Nanobody design against dynein light chain roadblock

The target is the eukaryotic protein dynein light chain roadblock.

Target sequence: MAEVEERIARIKNHKGVKGLLIVDENGKFLRSTMSSSGNDTAPKQYAQKVTELAKKARSVVRDIDPLNDLTFFRVRSKRQEIMVAPDKNLFLIVIQQPQEDNE

Starting nanobody, numbered sequentially rather than by an antibody scheme: QVQLVESGGALVQPGGSLRLSCAASGFTYKIVLVRWYRQAPGKEREWVAGMIVIGGDTSYEDSVKGRFTISRDDARNTVYLQMNSLKPEDTAVYYCNVLSIDEYWGQGTQVTVSS

This is the structural model for those sequences.
Amino acid sequence: MAEVEERIARIKNHKGVKGLLIVDENGKFLRSTMSSSGNDTAPKQYAQKVTELAKKARSVVRDIDPLNDLTFFRVRSKRQEIMVAPDKNLFLIVIQQPQEDNE
Amino acid sequence: QVQLVESGGALVQPGGSLRLSCAASGFTYKIVLVRWYRQAPGKEREWVAGMIVIGGDTSYEDSVKGRFTISRDDARNTVYLQMNSLKPEDTAVYYCNVLSIDEYWGQGTQVTVSS
């Protein structure tokens, strides 16, 4: 099982994707796929922090309009971009590198 | 329960067009990534195109950029690869790959570009 998952992780992902995380509402980790390049942060730290952010974003949307709900948000920083979508009881999280013009 | 069914592979002349389809069913959770890979005889499987479904971002391997377009029909839960200006070098078995809570592969569809 571990060897099969490692071989799958070696298959080239979408260009620029550093990782994918699937977490529950408590930040409990259900799936992680991390790119071999450039990510030194433990997946659990991402899960915990991004879940906190996602819950807050959902609360803001619902507080402004109780008939509305969060569907998607993106956070862009100097070294990475984090995309988040709620799905039922889960948050789907994609971490990717920003596009570089030099290439 | 999860099924990926690819279709649309055919024999076409150079310069022609094909549209590949990958019908996805049985998923409990949203699809996060959709990707197309191809494998020519005697070569390793290579990434061709991808889409981050939740954000809509697309990306392409350099040799197909401008000729191929990945898209998705949410209502039919189907992923497409529109292939234009086909070249003999595009001859391969094309595989659909979908990532949700787990990763899934289709069985492949043969594309042959030949006079």

All structures and effects of sequence changes described here come from computer prediction, not from measurement.

The first step is T28R, in CDR1 of the binder, with the starting design as the baseline. Thr28 forms a hydrogen bond to target Lys88 through its backbone. Predicted binding is essentially unchanged. Arginine keeps the same bond and adds nothing, as one would expect when the contact belongs to the main chain. The baseline keeps threonine.

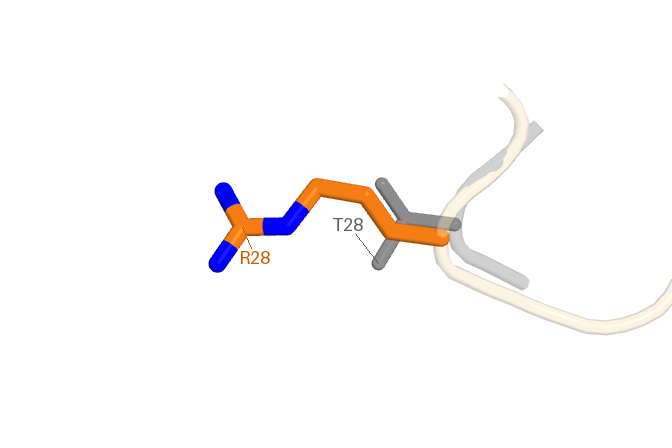
The T28R site, with no target residue near enough to draw; close-ups show the old side chain in gray, the new one in orange and target residues in blue. Only one of the repeated predictions is pictured each time, with dashes for its possible hydrogen bonds; the text follows the consensus of the predictions, so the two can differ.

Next door, Y29H replaces a tyrosine that lies against target Asp87, Lys88 and Leu90. Predicted binding is improved, and this design becomes the baseline. His29 concentrates on Asp87, touching it and forming a hydrogen bond, so the smaller polar ring may suit this acidic spot better. Farther away, binder Asp62 gains a salt bridge to target Lys15 while binder Ile52 loses touch with target His14, so the benefit need not be entirely local.

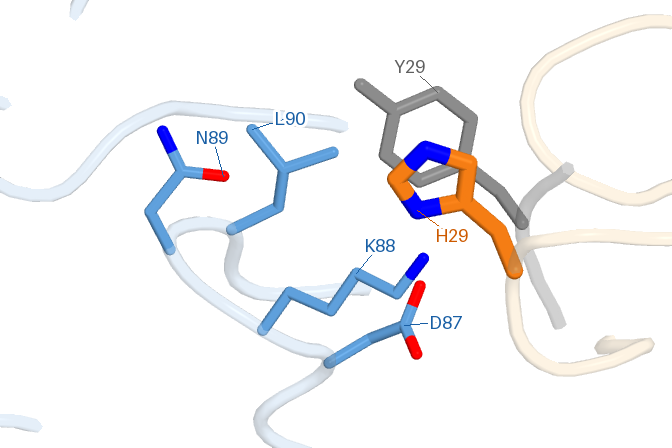
Y29H with target Asp87, Lys88, Asn89 and Leu90.

T28E puts a negative charge at the threonine whose backbone bonds to target Lys88. The variant scores level with the baseline and is not kept. Although an acid beside a lysine could form a salt bridge, Glu28 makes only the existing backbone bond.

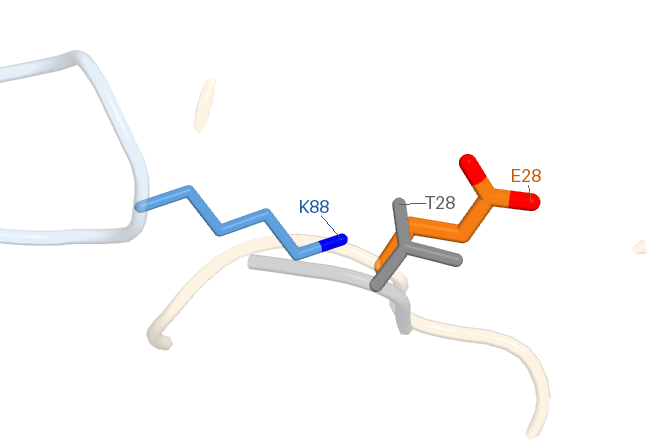
T28E with target Lys88.

T28D tries a shorter acid in place of the same threonine, again beside the backbone bond to target Lys88. There is no real change in predicted binding. The bond persists, and binder Ile52 regains contact with target His14. With threonine, arginine and both acids performing alike, the side chain here seems to matter little, and Thr28 stays.

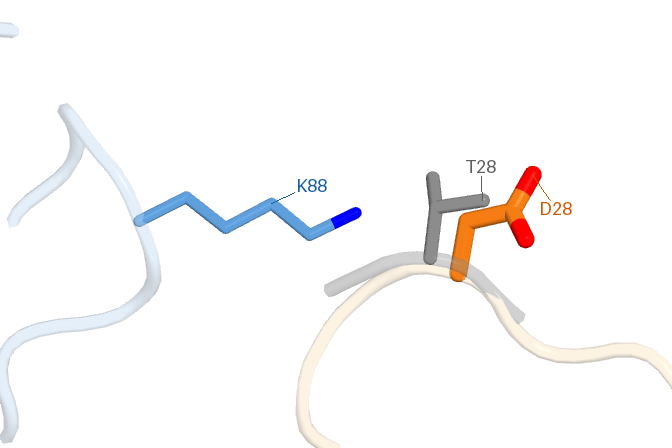
T28D with target Lys88.

V32Y enlarges a CDR1 valine that rests on Leu20 and Leu92, two hydrophobic residues in the target's strands. The mutation is computed to be unfavorable and is dropped. Tyr32 reaches target Ile22, Asp87 and Leu92 and forms a hydrogen bond with Asp87, but leaves Leu20. Binder Trp47 also loses target His14 and Lys15, and binder Gly55 loses its bond to target Arg74. The large ring probably shifts the nanobody, at a cost that a new hydrogen bond cannot repay.

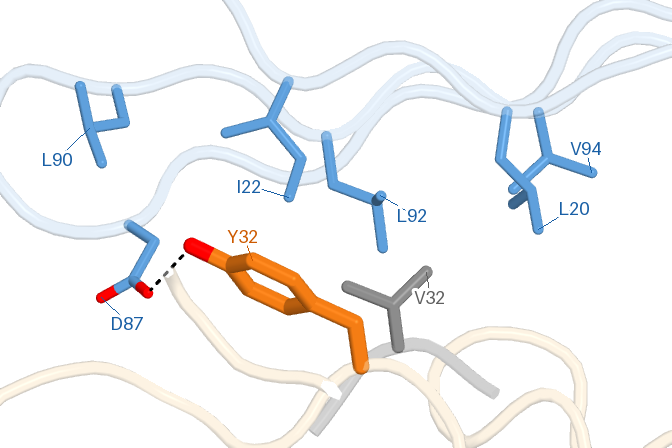
V32Y with target Leu20, Ile22, Asp87, Leu90, Leu92 and Val94.

In CDR2, G50A adds a methyl group to a glycine that has no consistent contact with the target. Predicted binding stays where it was. Ala50 meets target His14 and binder Leu33 meets target Leu20, while binder Ile101 parts from target Ile22. There appears to be room for a methyl but no net reward, and the baseline retains glycine.

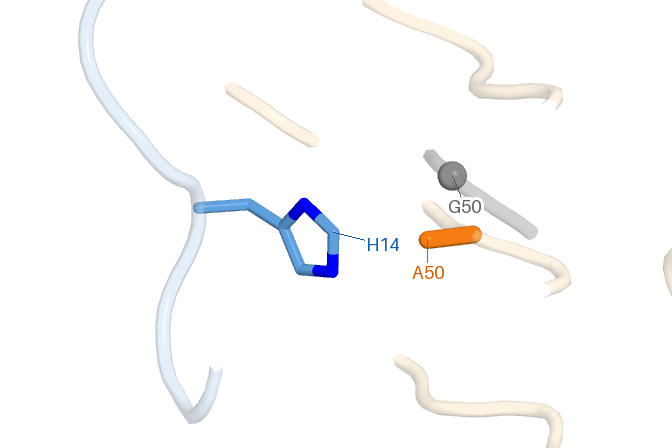
G50A with target His14.

I101V trims a CDR3 isoleucine that touches target Ile22 and makes a backbone hydrogen bond to target Arg31. The effect is computed to be neutral. Val101 keeps the bond but no longer reaches Ile22, and the salt bridge from binder Asp102 to Arg31 disappears too. These contacts apparently contribute little. The mutation is not carried forward.

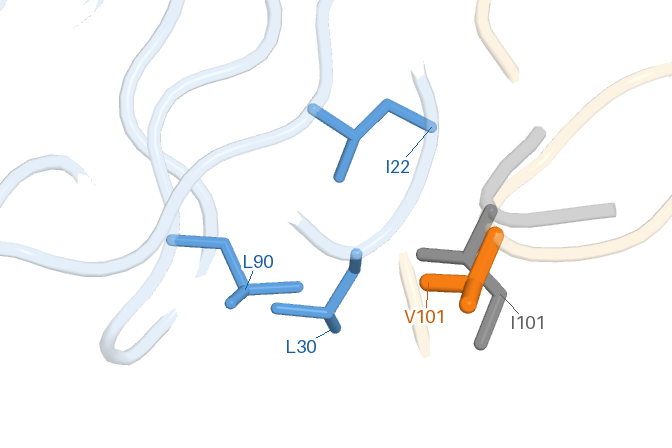
I101V with target Ile22, Leu30 and Leu90.

D102G removes the binder side chain that forms that salt bridge with target Arg31. Predicted binding is about the same, so the baseline stands. Gly102 only grazes the arginine. Like the previous step, this suggests that the ion pair is dispensable, as is common when water can solvate the separated charges.

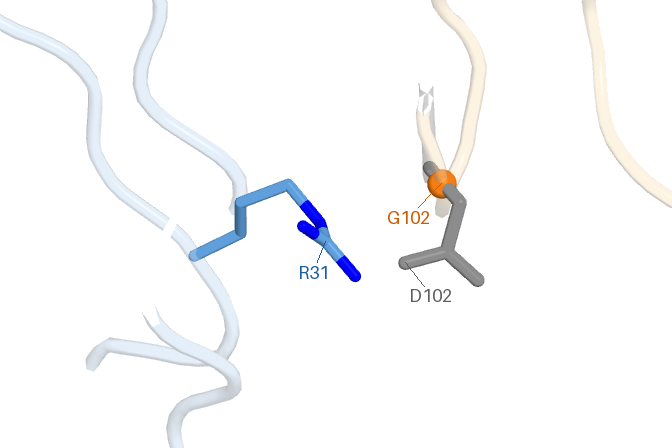
D102G with target Arg31.

G50I places a bulky, branched side chain at Gly50, which has no stable partner on the target. The result is a predicted loss, and the mutation is set aside. Ile50 touches target His14, as alanine does, and binder Lys30 gains a contact with target Pro86. The likely explanation is limited space: a methyl fits beside His14, whereas isoleucine crowds the site.

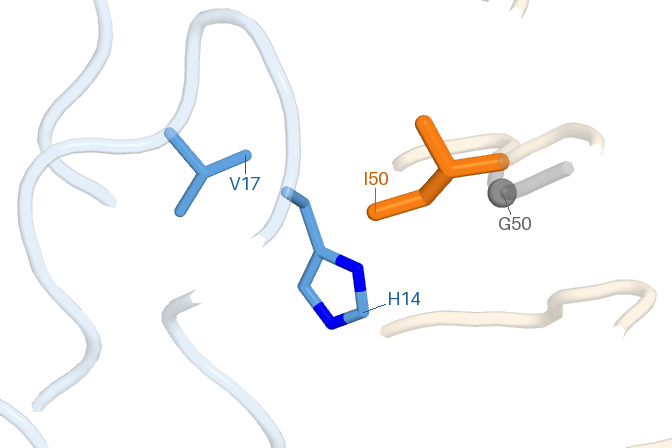
G50I with target His14 and Val17.

Back in CDR1, K30W replaces a lysine that forms a hydrogen bond to the backbone of target Pro86, bonds to target Asp87 through its own backbone, and lies along Asp87. The variant scores far below the baseline and is discarded. The prediction no longer settles on a reliable arrangement of the two proteins, so no new contacts can be assigned. A slender, flexible, positive side chain plausibly fits this site in a way that a broad, rigid indole cannot.

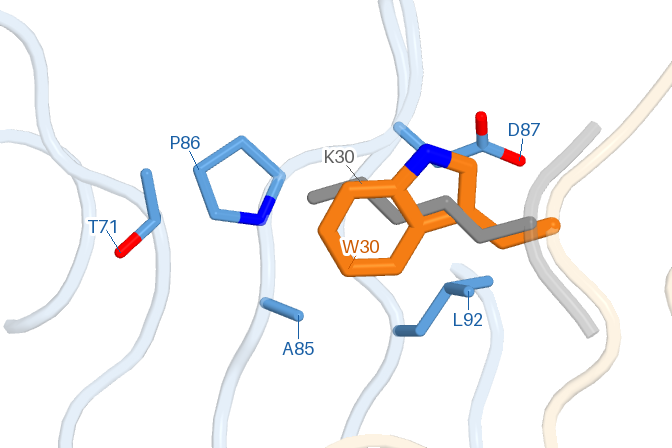
K30W with target Thr71, Ala85, Pro86, Asp87 and Leu92.

S100W introduces tryptophan in CDR3, where serine only brushes target Leu20 and Ile22. Predicted binding is neither improved nor reduced. Trp100 settles against Ile22, binder His29 gains target Lys88, and binder Ile54 gains target Val84 and Leu92. Meanwhile binder Trp47 and Asp62 both let go of target Lys15. Gains in one area may offset losses in another, and serine remains.

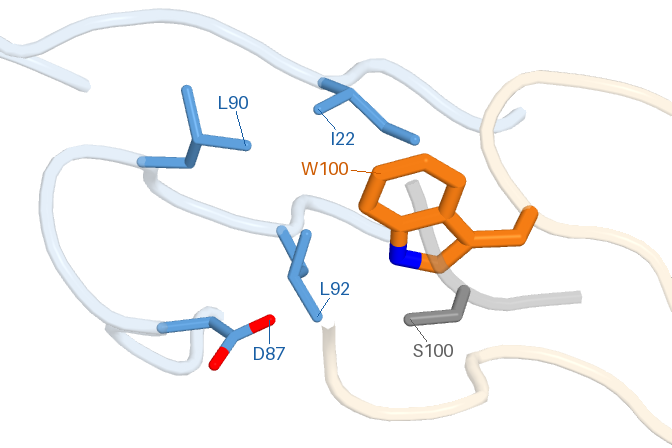
S100W with target Ile22, Asp87, Leu90 and Leu92.

R35L exchanges a binder arginine that leans on target His14 for an uncharged residue. The variant scores on a par with the baseline and is not adopted. Leu35 leans on the same histidine, which suggests that this contact depends on the side chain's bulk more than on its charge.

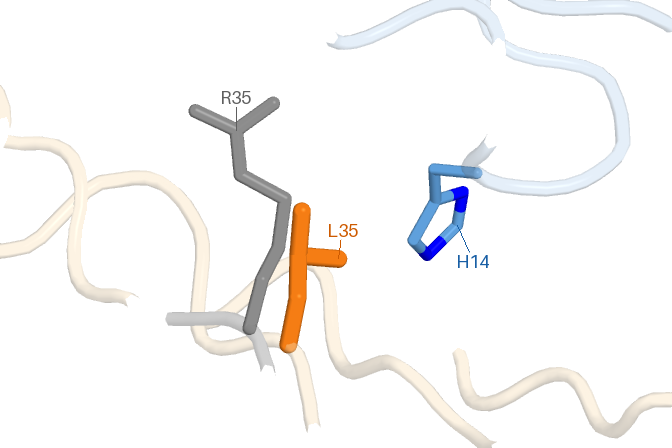
R35L with target His14.

I52Y alters a CDR2 isoleucine that sits on target Met83 and Val94. Predicted binding is reduced, and isoleucine is retained. Tyr52 keeps both partners, extends to target Val17 and Gln96, and forms a hydrogen bond with Gln96. However, binder Asp57 loses its own bond to Gln96, and binder Ile101 loses its bond to target Arg31. The tyrosine seems to take over a partner that was already satisfied, while bringing extra bulk to a patch suited to an aliphatic residue.

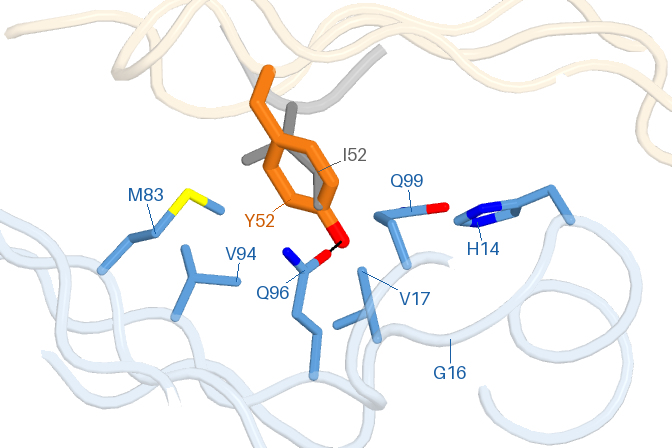
I52Y with target His14, Val17, Met83, Val94 and Gln96.

D57H changes that CDR2 aspartate, which forms a salt bridge with target Arg74 as well as the hydrogen bond to Gln96, but also lies near the like charge of target Glu81. This variant is predicted to bind more weakly and is not kept. His57 gives up both interactions and instead touches and bonds to target Gln99. Binder Leu33, Ile52 and Ile54 pick up contacts, without making up the difference. The aspartate's partners appear to be worth more than any relief from repulsion.

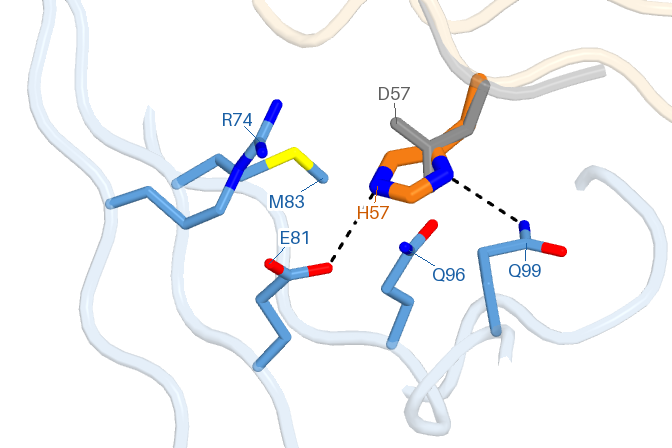
D57H with target Arg74, Glu81, Met83, Gln96 and Gln99.

S100T adds a methyl group to the serine in marginal contact with target Leu20 and Ile22. The change is computed to be unfavorable, so the baseline holds. Thr100 merely skims target Ile22 and Arg31, and binder Lys30 gains a contact with target Pro86. The contacts do not explain the loss. Size alone cannot either, since tryptophan is tolerated, but threonine's branching next to the backbone may disturb the loop.

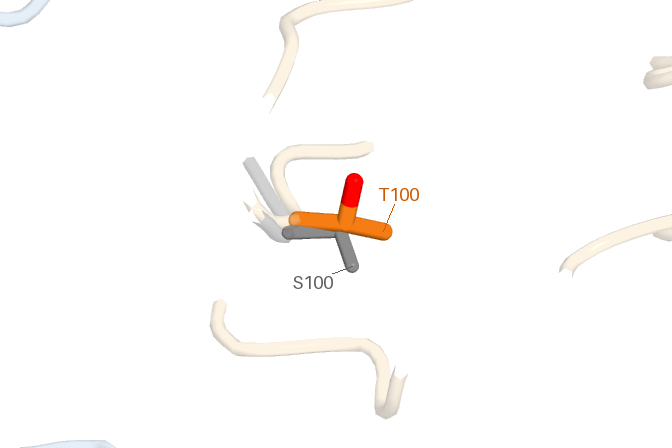
The S100T site, with no target residue close enough to be shown.

G55A modifies a CDR2 glycine whose backbone forms a hydrogen bond with target Arg74. The outcome is a predicted gain, and the baseline now carries Y29H and G55A. Ala55 nestles against target Phe72 and Met83, while the Arg74 backbone bond and the bond from binder Ile101 to target Arg31 are lost. Covering hydrophobic surface with a methyl group probably outweighs those losses, and alanine may also stiffen the loop.

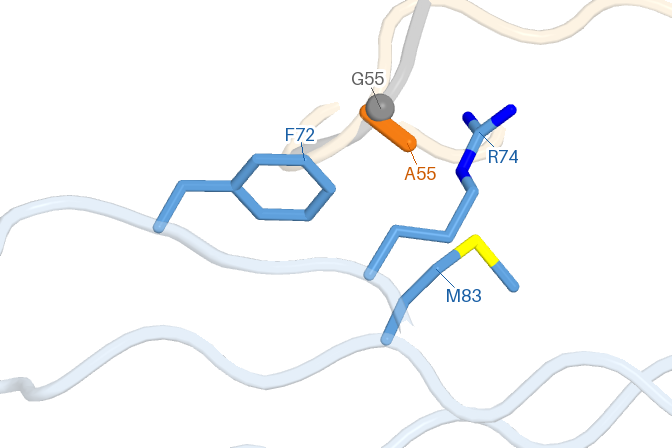
G55A with target Phe72, Arg74 and Met83.

V32I slightly lengthens the valine resting on target Leu20 and Leu92. Against the new baseline, predicted binding is unchanged. Ile32 keeps both leucines and adds target Ile22, and binder Ile101 recovers its bond to target Arg31. Taken with the tyrosine result, this suggests a site that accepts compact aliphatic residues without rewarding added size. Valine stays.

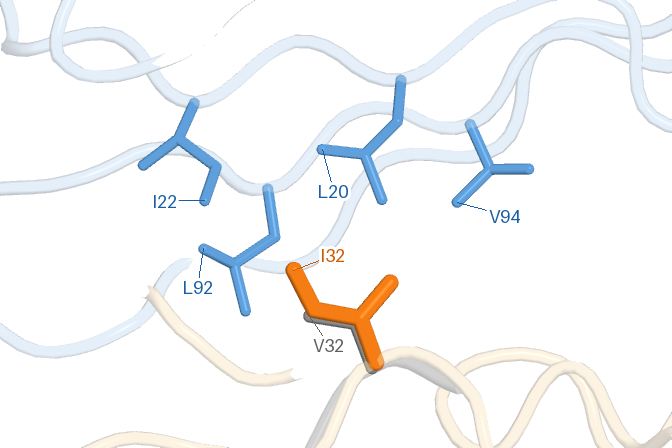
V32I with target Leu20, Ile22, Leu92 and Val94.

S59P replaces a CDR2 serine in faint contact with target His14, Lys15 and Gln99. The design scores below the baseline in predicted binding and is dropped. Pro59 presses against His14, and the bond from binder Ile101 to target Arg31 returns, neither of which accounts for a loss. Proline lacks both a backbone NH and serine's hydroxyl, and its ring may strain this stretch of the nanobody.

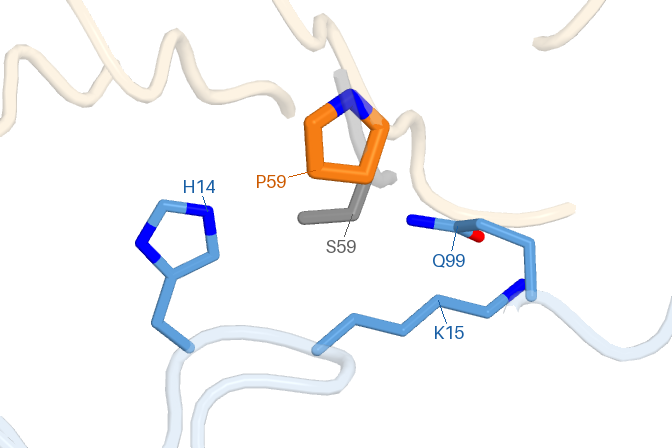
S59P with target His14, Lys15 and Gln99.

L99I moves the branch point of a CDR3 leucine that lies against target Leu20. The variant is predicted to bind more tightly and becomes the baseline. Ile99 itself hardly reaches Leu20, which binder Leu33 now contacts. The benefit may come from repacking among the binder's loops, but this is uncertain, because the same Leu33 contact appears with G50A and D57H without a gain.

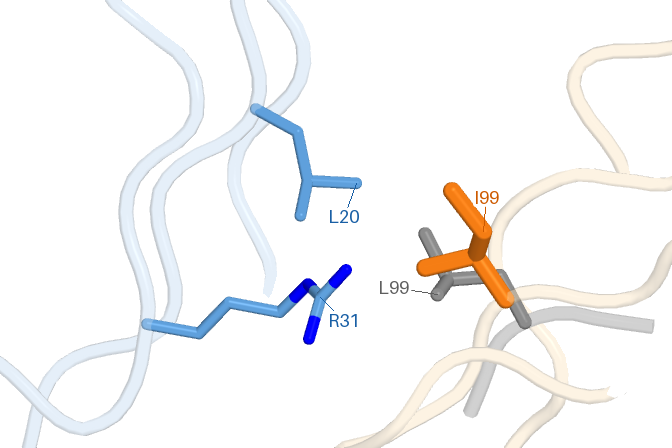
L99I with target Leu20 and Arg31.

The best design overall combines Y29H, G55A and L99I. It shows a large predicted gain over the starting nanobody, although confidence in its modelled interface is only moderate.

Final sequence: QVQLVESGGALVQPGGSLRLSCAASGFTHKIVLVRWYRQAPGKEREWVAGMIVIAGDTSYEDSVKGRFTISRDDARNTVYLQMNSLKPEDTAVYYCNVISIDEYWGQGTQVTVSS

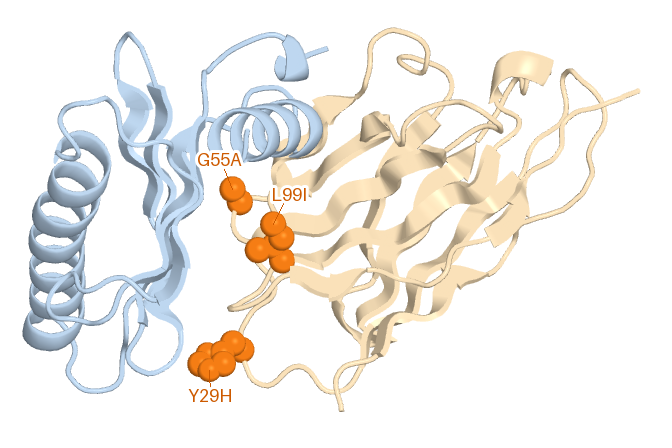
The final complex, with the target in pale blue, the binder in pale orange and the side chains that differ from the start as orange spheres.

The predictions favor a binder that covers the hydrophobic face of the target's strands with compact aliphatic side chains. Binder Val32 and Leu33 cover target Leu20, with valine also reaching Leu92, while binder Ile52, Ile54 and Ala55 share the surface formed by target Val17, Phe72, Met83, Ala85 and Val94. At binder position 99, isoleucine is preferred to leucine despite little direct contact.

Around this core, the predictions favor specific polar partners: binder His29 for target Asp87, binder Lys30 for target Pro86 and Asp87, and binder Asp57 for target Arg74 and Gln96. Binder Trp47, Ser59 and Asp62 engage the target around His14 and Lys15, though of these only position 59 is tested. Positions 28, 35, 101 and 102 of the binder tolerate the substitutions tried, and the salt bridge to target Arg31 appears optional. The changes to avoid, according to the predictions, are tryptophan at binder position 30 above all, then tyrosine at 32 or 52, isoleucine at 50, histidine at 57, proline at 59 and threonine at 100.